# Reading a minibinder's interface with an ArsR family regulator

The target is a bacterial ArsR family transcriptional regulator.

Target sequence: MAIIQQVEQPIDIPSTKAYAHLFHTLGDPTRLAIVQHLASGEHRVRDLRQHMGLAQSTVSKHVSYLVECGLLTARIEGRSTWYSLADPALLRTLISATEKVLEATGKPARLGPHLHKSGVLPSTSESSAAATHLGGK

Starting minibinder: SPQDEKDKAEVDALMDRMDDLNDAAEKNPGSEEEKRLDAEYQKVYDRFAKIMLSLFERGEVEEVEYKFMINEQPPGLRQ

The two are predicted to dock like this:
Amino acid sequence: MAIIQQVEQPIDIPSTKAYAHLFHTLGDPTRLAIVQHLASGEHRVRDLRQHMGLAQSTVSKHVSYLVECGLLTARIEGRSTWYSLADPALLRTLISATEKVLEATGKPARLGPHLHKSGVLPSTSESSAAATHLGGK
Amino acid sequence: SPQDEKDKAEVDALMDRMDDLNDAAEKNPGSEEEKRLDAEYQKVYDRFAKIMLSLFERGEVEEVEYKFMINEQPPGLRQ
Repeated sequence: MAIIQQVEQPIDIPSTKAYAHLFHTLGDPTRLAIVQHLASGEHRVRDLRQHMGLAQSTVSKHVSYLVECGLLTARIEGRSTWYSLADPALLRTLISATEKVLEATGKPARLGPHLHKSGVLPSTSESSAAATHLGGK
Repeated sequence: SPQDEKDKAEVDALMDRMDDLNDAAEKNPGSEEEKRLDAEYQKVYDRFAKIMLSLFERGEVEEVEYKFMINEQPPGLRQ
């Protein structure tokens, strides 16, 4: 009988760093607020800074990290750059999973309503068994 | 430091000025006024870029942020 050694599998350092980078980028209240504003539609940096009452360079800094991480995308129109969520449905899925973790750890919280609006992806708040014939995926 | 705060405040003012110049230029495409606004934009950008480089060299701005802000300016102004 071959004995399969249950030694710790090598940790994939590049993958661990990629997860850490994504979570670090989202682990900032200002960047989470930017994400919530962009869930309602695309914005210029100027528009975001006005909503948030922050200096424009401060908002640009945070947008730069969100873009670098791949969470935002840019659209150039005329002399302006408009930022939006690169994949809103995928981000809503991540936020929904995070809400479950927060609840399980005794710290329930929800982000703004635009991250919880009904969409084509399954949502824990909207994928009731009785209504989900499409498999609110 | 007081100098870092002053430089960051100037950067904010210059970015606001560049946005204002772009808004004005978009209202007057192909005009002599657009040419004047683009020339002023270039002067404002040159000052902005100088301060940003100084902040970056002092470690007050991270590389991701520096590269983003230098290149984030509207493409129509010959960046």

Every structure and change in binding described here is a computational prediction, unconfirmed by measurement.

## Variant 1

Putting E62T, F68W, M69Q and P74A into the binder would impair predicted recognition of the target. True?

Prediction: True, and severely. Binder Phe68 lies against target Ser60, Val63, Ser64, Val67 and Tyr83; the bulkier tryptophan loses Ser60 and Val63. Binder Gln69 hydrogen-bonds to target Ser60 but gives up methionine's contact with Ser57. A poorer fit along the binder's third helix is plausible, though no single mutation can be blamed. The starting design remains the best design so far.

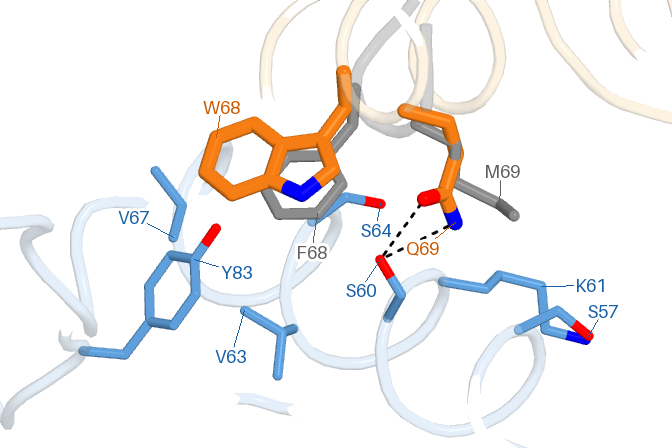
F68W and M69Q near target Ser57, Ser60, Val67 and Tyr83, with old side chains gray, new ones orange and target residues blue. Each close-up shows one of several predicted models, with close polar atoms joined by dashes; the discussion ignores those that don't recur across predictions.

## Variant 2

If N22Q went into the binder, would the modelled complex be more or less stable?

Prediction: About equally stable. Binder residue 22, in the first helix, rests against target Arg79 with either amide side chain, so the extra length seems unimportant. The mutation is not kept.

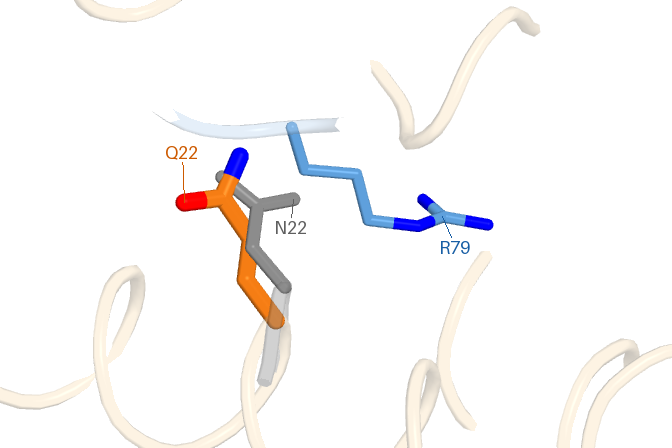
N22Q beside target Arg79.

## Variant 3

Plainly, do D19A, E26L, E65Q and F68Y together help or harm predicted binding?

Prediction: They harm it greatly and are dropped. Originally, binder Asp19 hydrogen-bonds to target Gln56, binder Glu26 to the backbone of target Arg79, and binder Glu65 meets target Lys61. Removing acids facing a basic surface could hurt, as could adding a hydroxyl to binder Phe68. The variant cannot be placed reliably on the target, so its contacts are unknown.

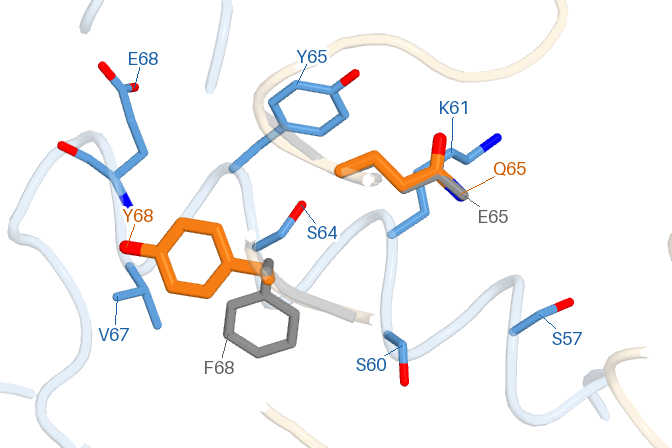
F68Y and E65Q, overlaid on the earlier design's pose, near target Ser60, Lys61 and Ser64.

## Variant 4

Relative to the best design so far, would E65D be expected to raise or lower binding?

Prediction: Lower it sharply, most likely. The shorter acid in the third helix still touches target Lys61 and adds a hydrogen bond to target Ser64, but binder Val64 loses target Tyr65 and Glu68. Perhaps the helix shifts to accommodate aspartate, at a cost that new hydrogen bonds do not repay. Binder Glu65 stays.

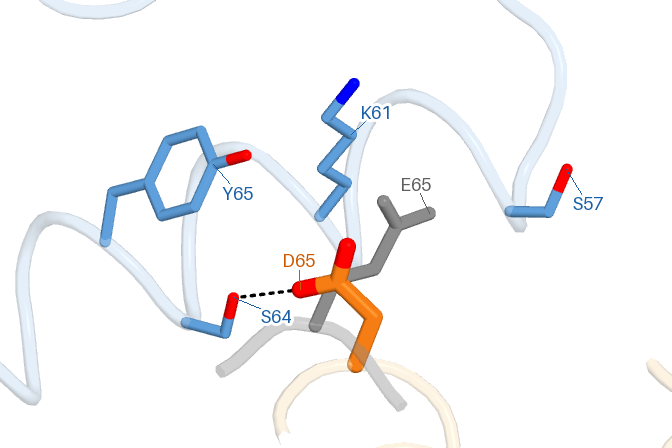
E65D near target Lys61, Ser64 and Tyr65.

## Variant 5

Combining E34D, F68S, E72H and P75V would impair predicted recognition. True?

Prediction: True, by a wide margin. Binder Ser68 reaches only target Ser64, and binder His72 loses glutamate's hydrogen bond to target Tyr83. Binder Asp34 preserves the salt bridge to target Arg79, which binder Val75 merely grazes. Losing the large phenyl ring is a likely cause, though it is not isolated here. The set is discarded.

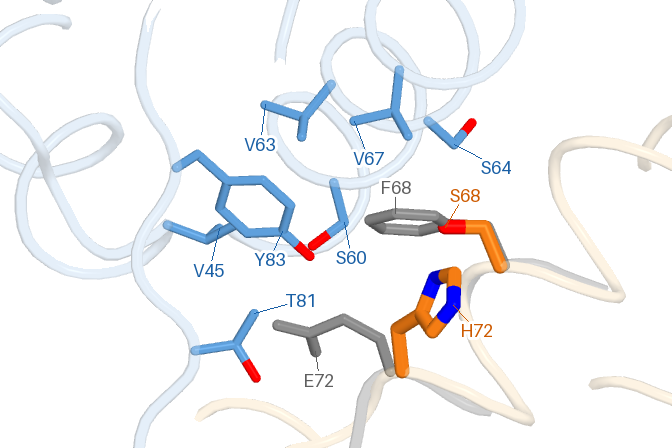
F68S and E72H near target Val63, Ser64, Thr81 and Tyr83.

## Variant 6

With D19Y in the binder, would the computed complex be more or less stable?

Prediction: About as stable as before. This first-helix position loses its hydrogen bond to target Gln56, but the ring lies against target Arg46 and Gln56. Binder Asp16 picks up a hydrogen bond to that glutamine, which may compensate. The mutation is not adopted.

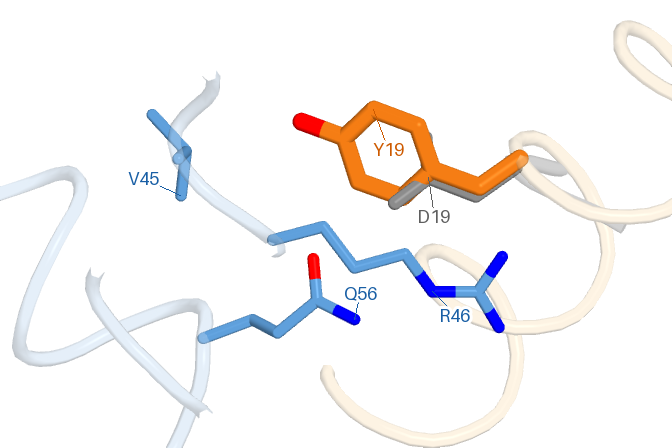
D19Y near target Val45, Arg46 and Gln56.

## Variant 7

Does D19Q help or harm the binder's predicted binding?

Prediction: Neither, really. Binder Gln19 touches target Arg46 without bonding to Gln56, and binder Asp20 loses its salt bridge to that arginine. Neither lost interaction appears essential. The starting design stays in place.

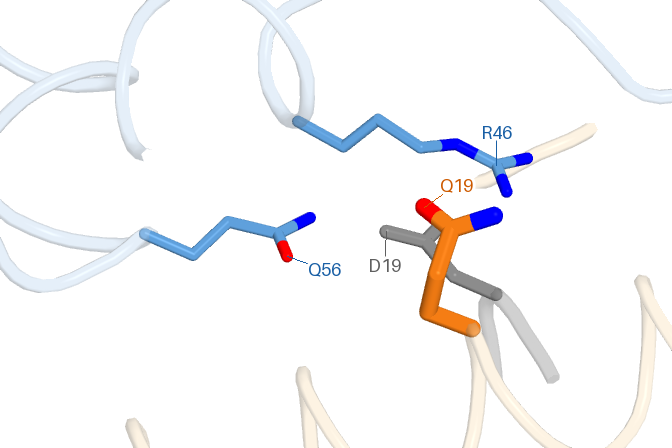
D19Q beside target Arg46 and Gln56.

## Variant 8

Would A25V, V64N, M69W and G76W be expected to raise or lower binding against the best design so far?

Prediction: Lower it greatly, most likely. Binder Val64 touches target Ser64, Tyr65 and Glu68, whereas polar asparagine keeps only Glu68. Binder Trp69 loses target Ser57. Binder Val25 retains contact with target Arg79 and binder Trp76 gains it, apparently without offsetting those losses. None is kept.

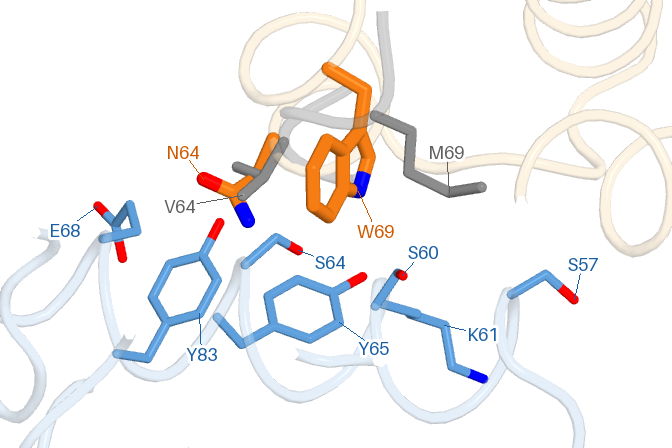
V64N and M69W near target Ser57, Ser60, Tyr65 and Glu68.

## Variant 9

Together, D19E, Y66L, E72F and P74L would impair predicted recognition. True?

Prediction: True, recognition suffers. Binder Phe72 lies against target Thr81 and Tyr83 but cannot make glutamate's hydrogen bond to the tyrosine. Binder Glu19 keeps aspartate's contacts, and binder positions 66 and 74 have no lasting target contact before or after. The lost bond may matter, as may changes within the binder's fold. The set is dropped.

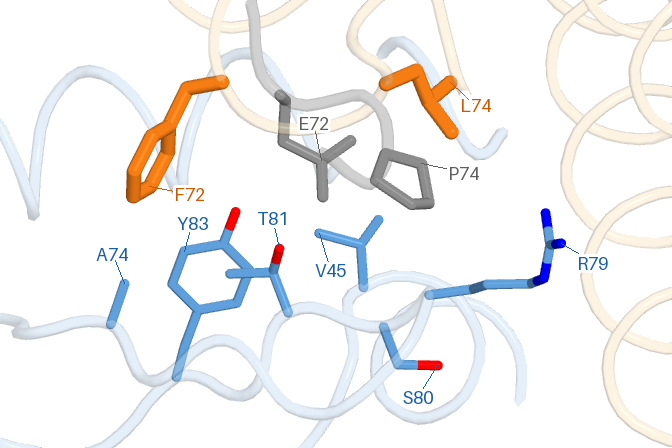
E72F and P74L near target Arg79, Thr81 and Tyr83.

## Variant 10

If the binder carried V64L, would the modelled complex be more or less stable?

Prediction: About equally stable. Leucine loses target Ser64 but keeps Tyr65 and Glu68, suggesting that either aliphatic side chain can cover this patch. Binder Val64 is retained.

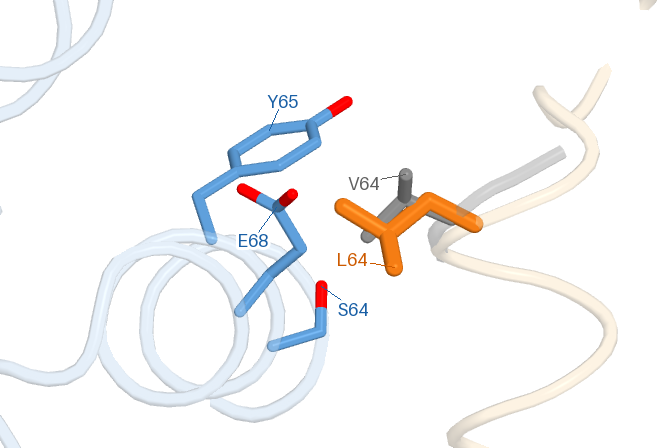
V64L against target Ser64, Tyr65 and Glu68.

## Variant 11

Put simply, does F68I help or harm predicted binding?

Prediction: It harms it badly. Isoleucine keeps target Ser64 and Val67 but loses Ser60, Val63 and Tyr83. This lone mutation suggests that hydrophobicity is not enough: a shorter, beta-branched side chain cannot span the surface that the flat ring covers. Binder Phe68 stays.

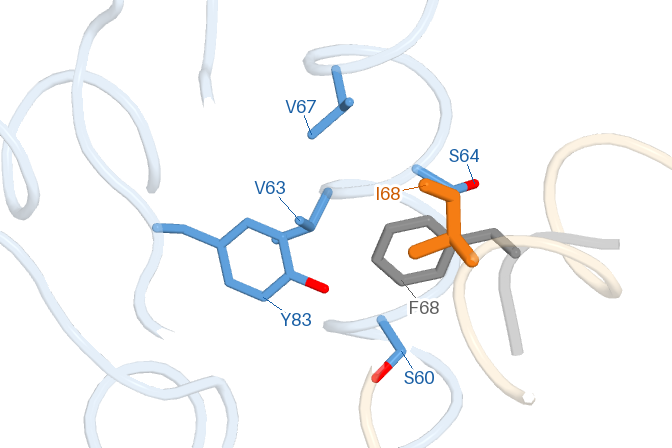
F68I near target Ser60, Val63, Ser64, Val67 and Tyr83.

## Variant 12

Compared with the best design so far, should D16N, N22Q, D38T and F68L raise or lower computed binding?

Prediction: Lower it steeply, most likely. Salt bridges from binder Asp16, Asp20 and Asp38 to target Arg49, Arg46 and Arg79, respectively, disappear, although binder Gln22 gains a hydrogen bond to target Ser80. Binder Leu68 reaches the same residues as phenylalanine. Weaker charge pairing may be responsible, but leucine is not thereby shown to be harmless. Nothing carries forward.

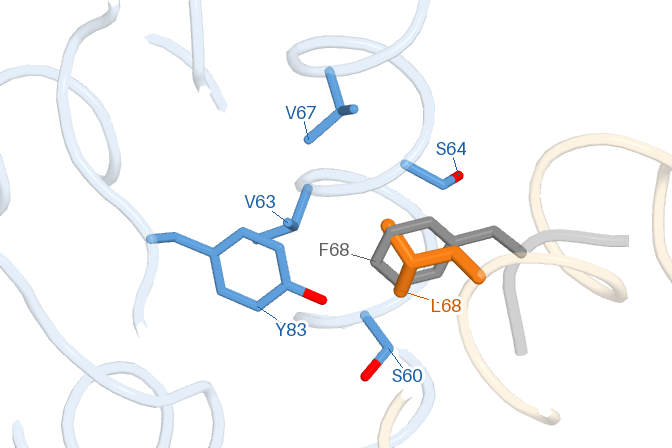
F68L near target Ser60, Val63, Val67 and Tyr83.

## Variant 13

Introducing V11I, D23E, E34D and E62F would impair predicted recognition. True?

Prediction: True, heavily so. Beforehand, binder Asp23 and Glu34 pair with target Arg46 and Arg79, while binder Val11 and Glu62 only brush the target. Changing the acids' lengths might upset those pairs, but the variant has no dependable bound arrangement, so contacts cannot explain the result. It is set aside.

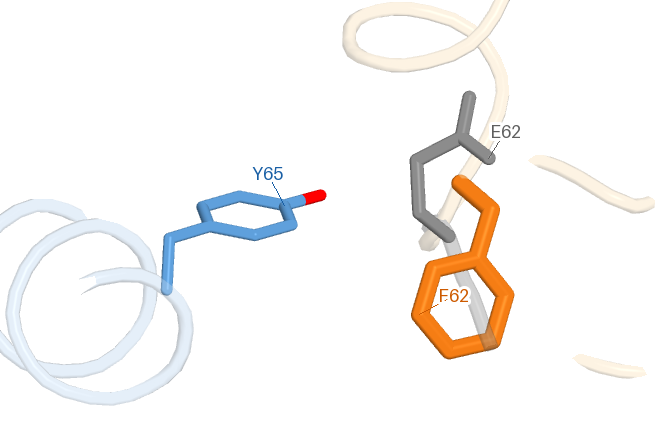
E62F, overlaid on the earlier design's pose, beside target Tyr65.

## Variant 14

If D16L went into the binder, would the modelled complex be more or less stable?

Prediction: More stable. Binder Asp16, in the first helix, forms a salt bridge with target Arg49; leucine instead nestles against target Arg49 and Gln56. An exposed salt bridge competes with water, so covering the nonpolar stems of these side chains may be worth more. This becomes the best design so far, and D16L carries forward.

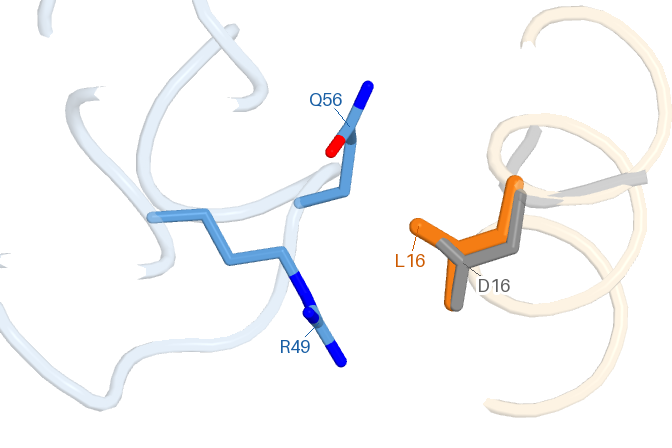
D16L beside target Arg49 and Gln56.

## Variant 15

Does adding M69Y help or harm predicted binding?

Prediction: It harms it greatly. Tyrosine keeps target Ser60 but loses Ser57, as glutamine and tryptophan do here, and binder Val64 parts from target Ser64. Slim, flexible methionine probably follows this stretch of target helix better than a rigid ring or a polar amide. Binder Met69 stays.

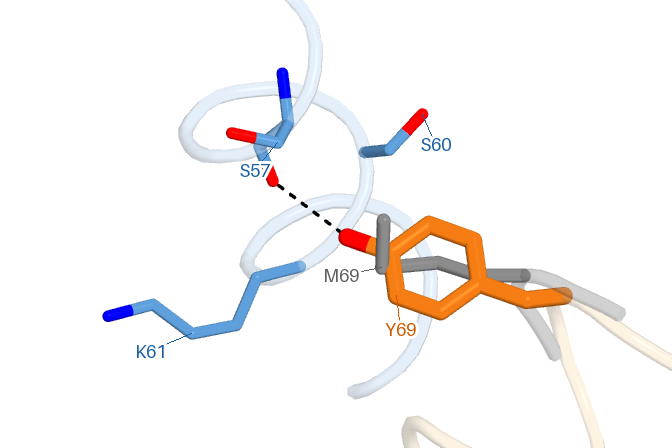
M69Y near target Ser57, Ser60 and Lys61.

## Variant 16

Relative to the best design so far, would E65Y be expected to raise or lower binding?

Prediction: Lower it, most likely. The new tyrosine touches target Ser60 and Lys61 and hydrogen-bonds to the backbone of Ser57. However, binder Val64, Phe68 and Met69 lose target Ser64, Val63 and Ser57, respectively. As with E65D, a local gain seems to come at the neighbours' expense. The mutation is dropped.

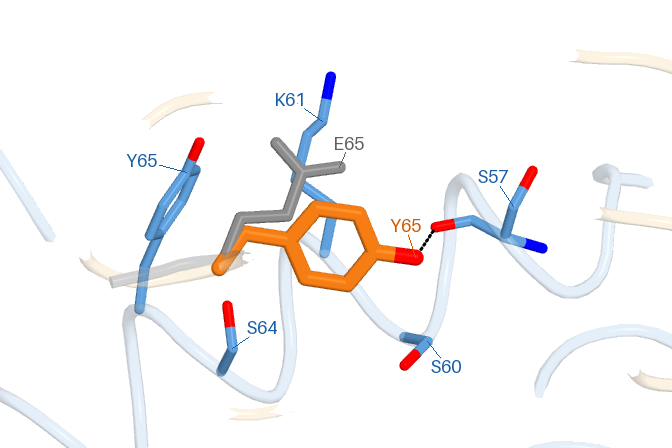
E65Y near target Ser57, Ser60 and Lys61.

## Variant 17

Q73D would impair predicted recognition of the target. True?

Prediction: True, recognition is impaired. Binder position 73 has no persistent target contact with either side chain, so contacts offer no explanation. Aspartate's low helix propensity might unsettle the third helix. Binder Gln73 is retained.

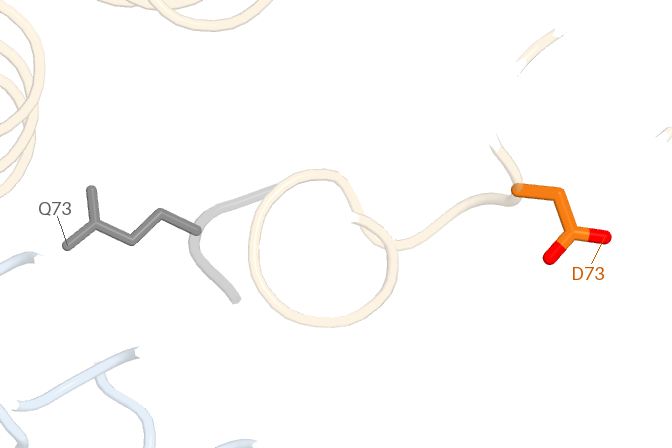
Q73D, with the old binder overlaid on the new pose and no target residue near enough to draw.

## Variant 18

With D19N, E72D, P74A and P75V in the binder, would the computed complex be more or less stable?

Prediction: More stable, and the set is kept. Unlike proline, binder Val75 settles against target Ile76, Arg79 and Ser80. Binder Asp72 hydrogen-bonds to target Tyr83, whereas the glutamate in the D16L design bonds to target Ser60. Binder Asn19 preserves aspartate's contacts, and binder Ala74 makes no lasting ones. Elsewhere, binder Phe68 trades target Val67 for Val45, and binder Leu16 loses target Gln56.

Extending the interface over the target's strands and their connecting loop may explain the gain, but no mutation earns sole credit. P74A and P75V also appear in variants 1 and 5, respectively, which fare far worse.

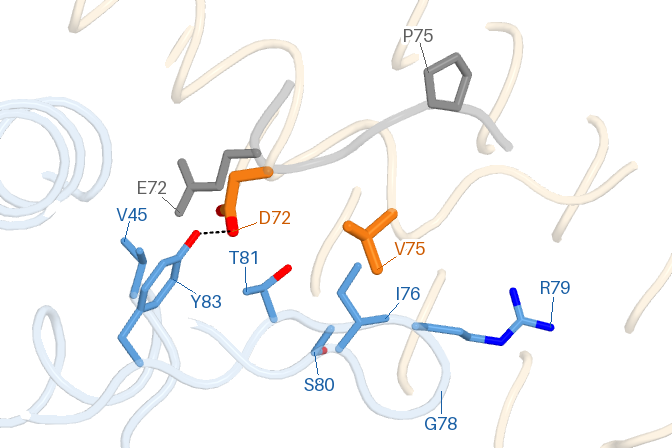
E72D and P75V near target Ile76, Arg79, Ser80 and Tyr83.

## What this target wants from a binder

Variant 18 is the best design overall. It carries D16L, D19N, E72D, P74A and P75V, and is predicted to bind far better than the starting design.

Final sequence: SPQDEKDKAEVDALMLRMNDLNDAAEKNPGSEEEKRLDAEYQKVYDRFAKIMLSLFERGEVEEVEYKFMINDQAVGLRQ

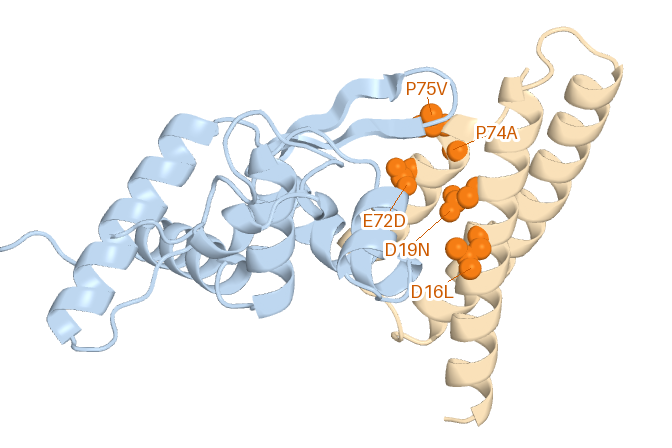
The whole final complex, with the target pale blue, the binder pale orange and side chains that differ from the start as orange spheres.

On the binder's third helix, the predictions favor a phenyl ring at 68, flexible methionine at 69 and glutamate at 65, all facing the target helix around Ser60 and Ser64. Binder position 64 accepts valine or leucine. Binder Asp72, bonding to target Tyr83, and hydrophobic Val75, reaching target Ile76, are favored as part of a combination.

On the binder's first helix, they favor leucine over aspartate at 16, while positions 19 and 22 tolerate the single mutations tried. The best design keeps acids at binder positions 23, 34 and 38 to pair with target Arg46 and Arg79, although none is tested alone.

The predictions argue against replacing binder Phe68, putting bulky rings at 65 or 69, or placing aspartate at 65 or 73. They also caution against removing several target-facing acids at once, and against gaining a hydrogen bond at the cost of the third helix's close fit.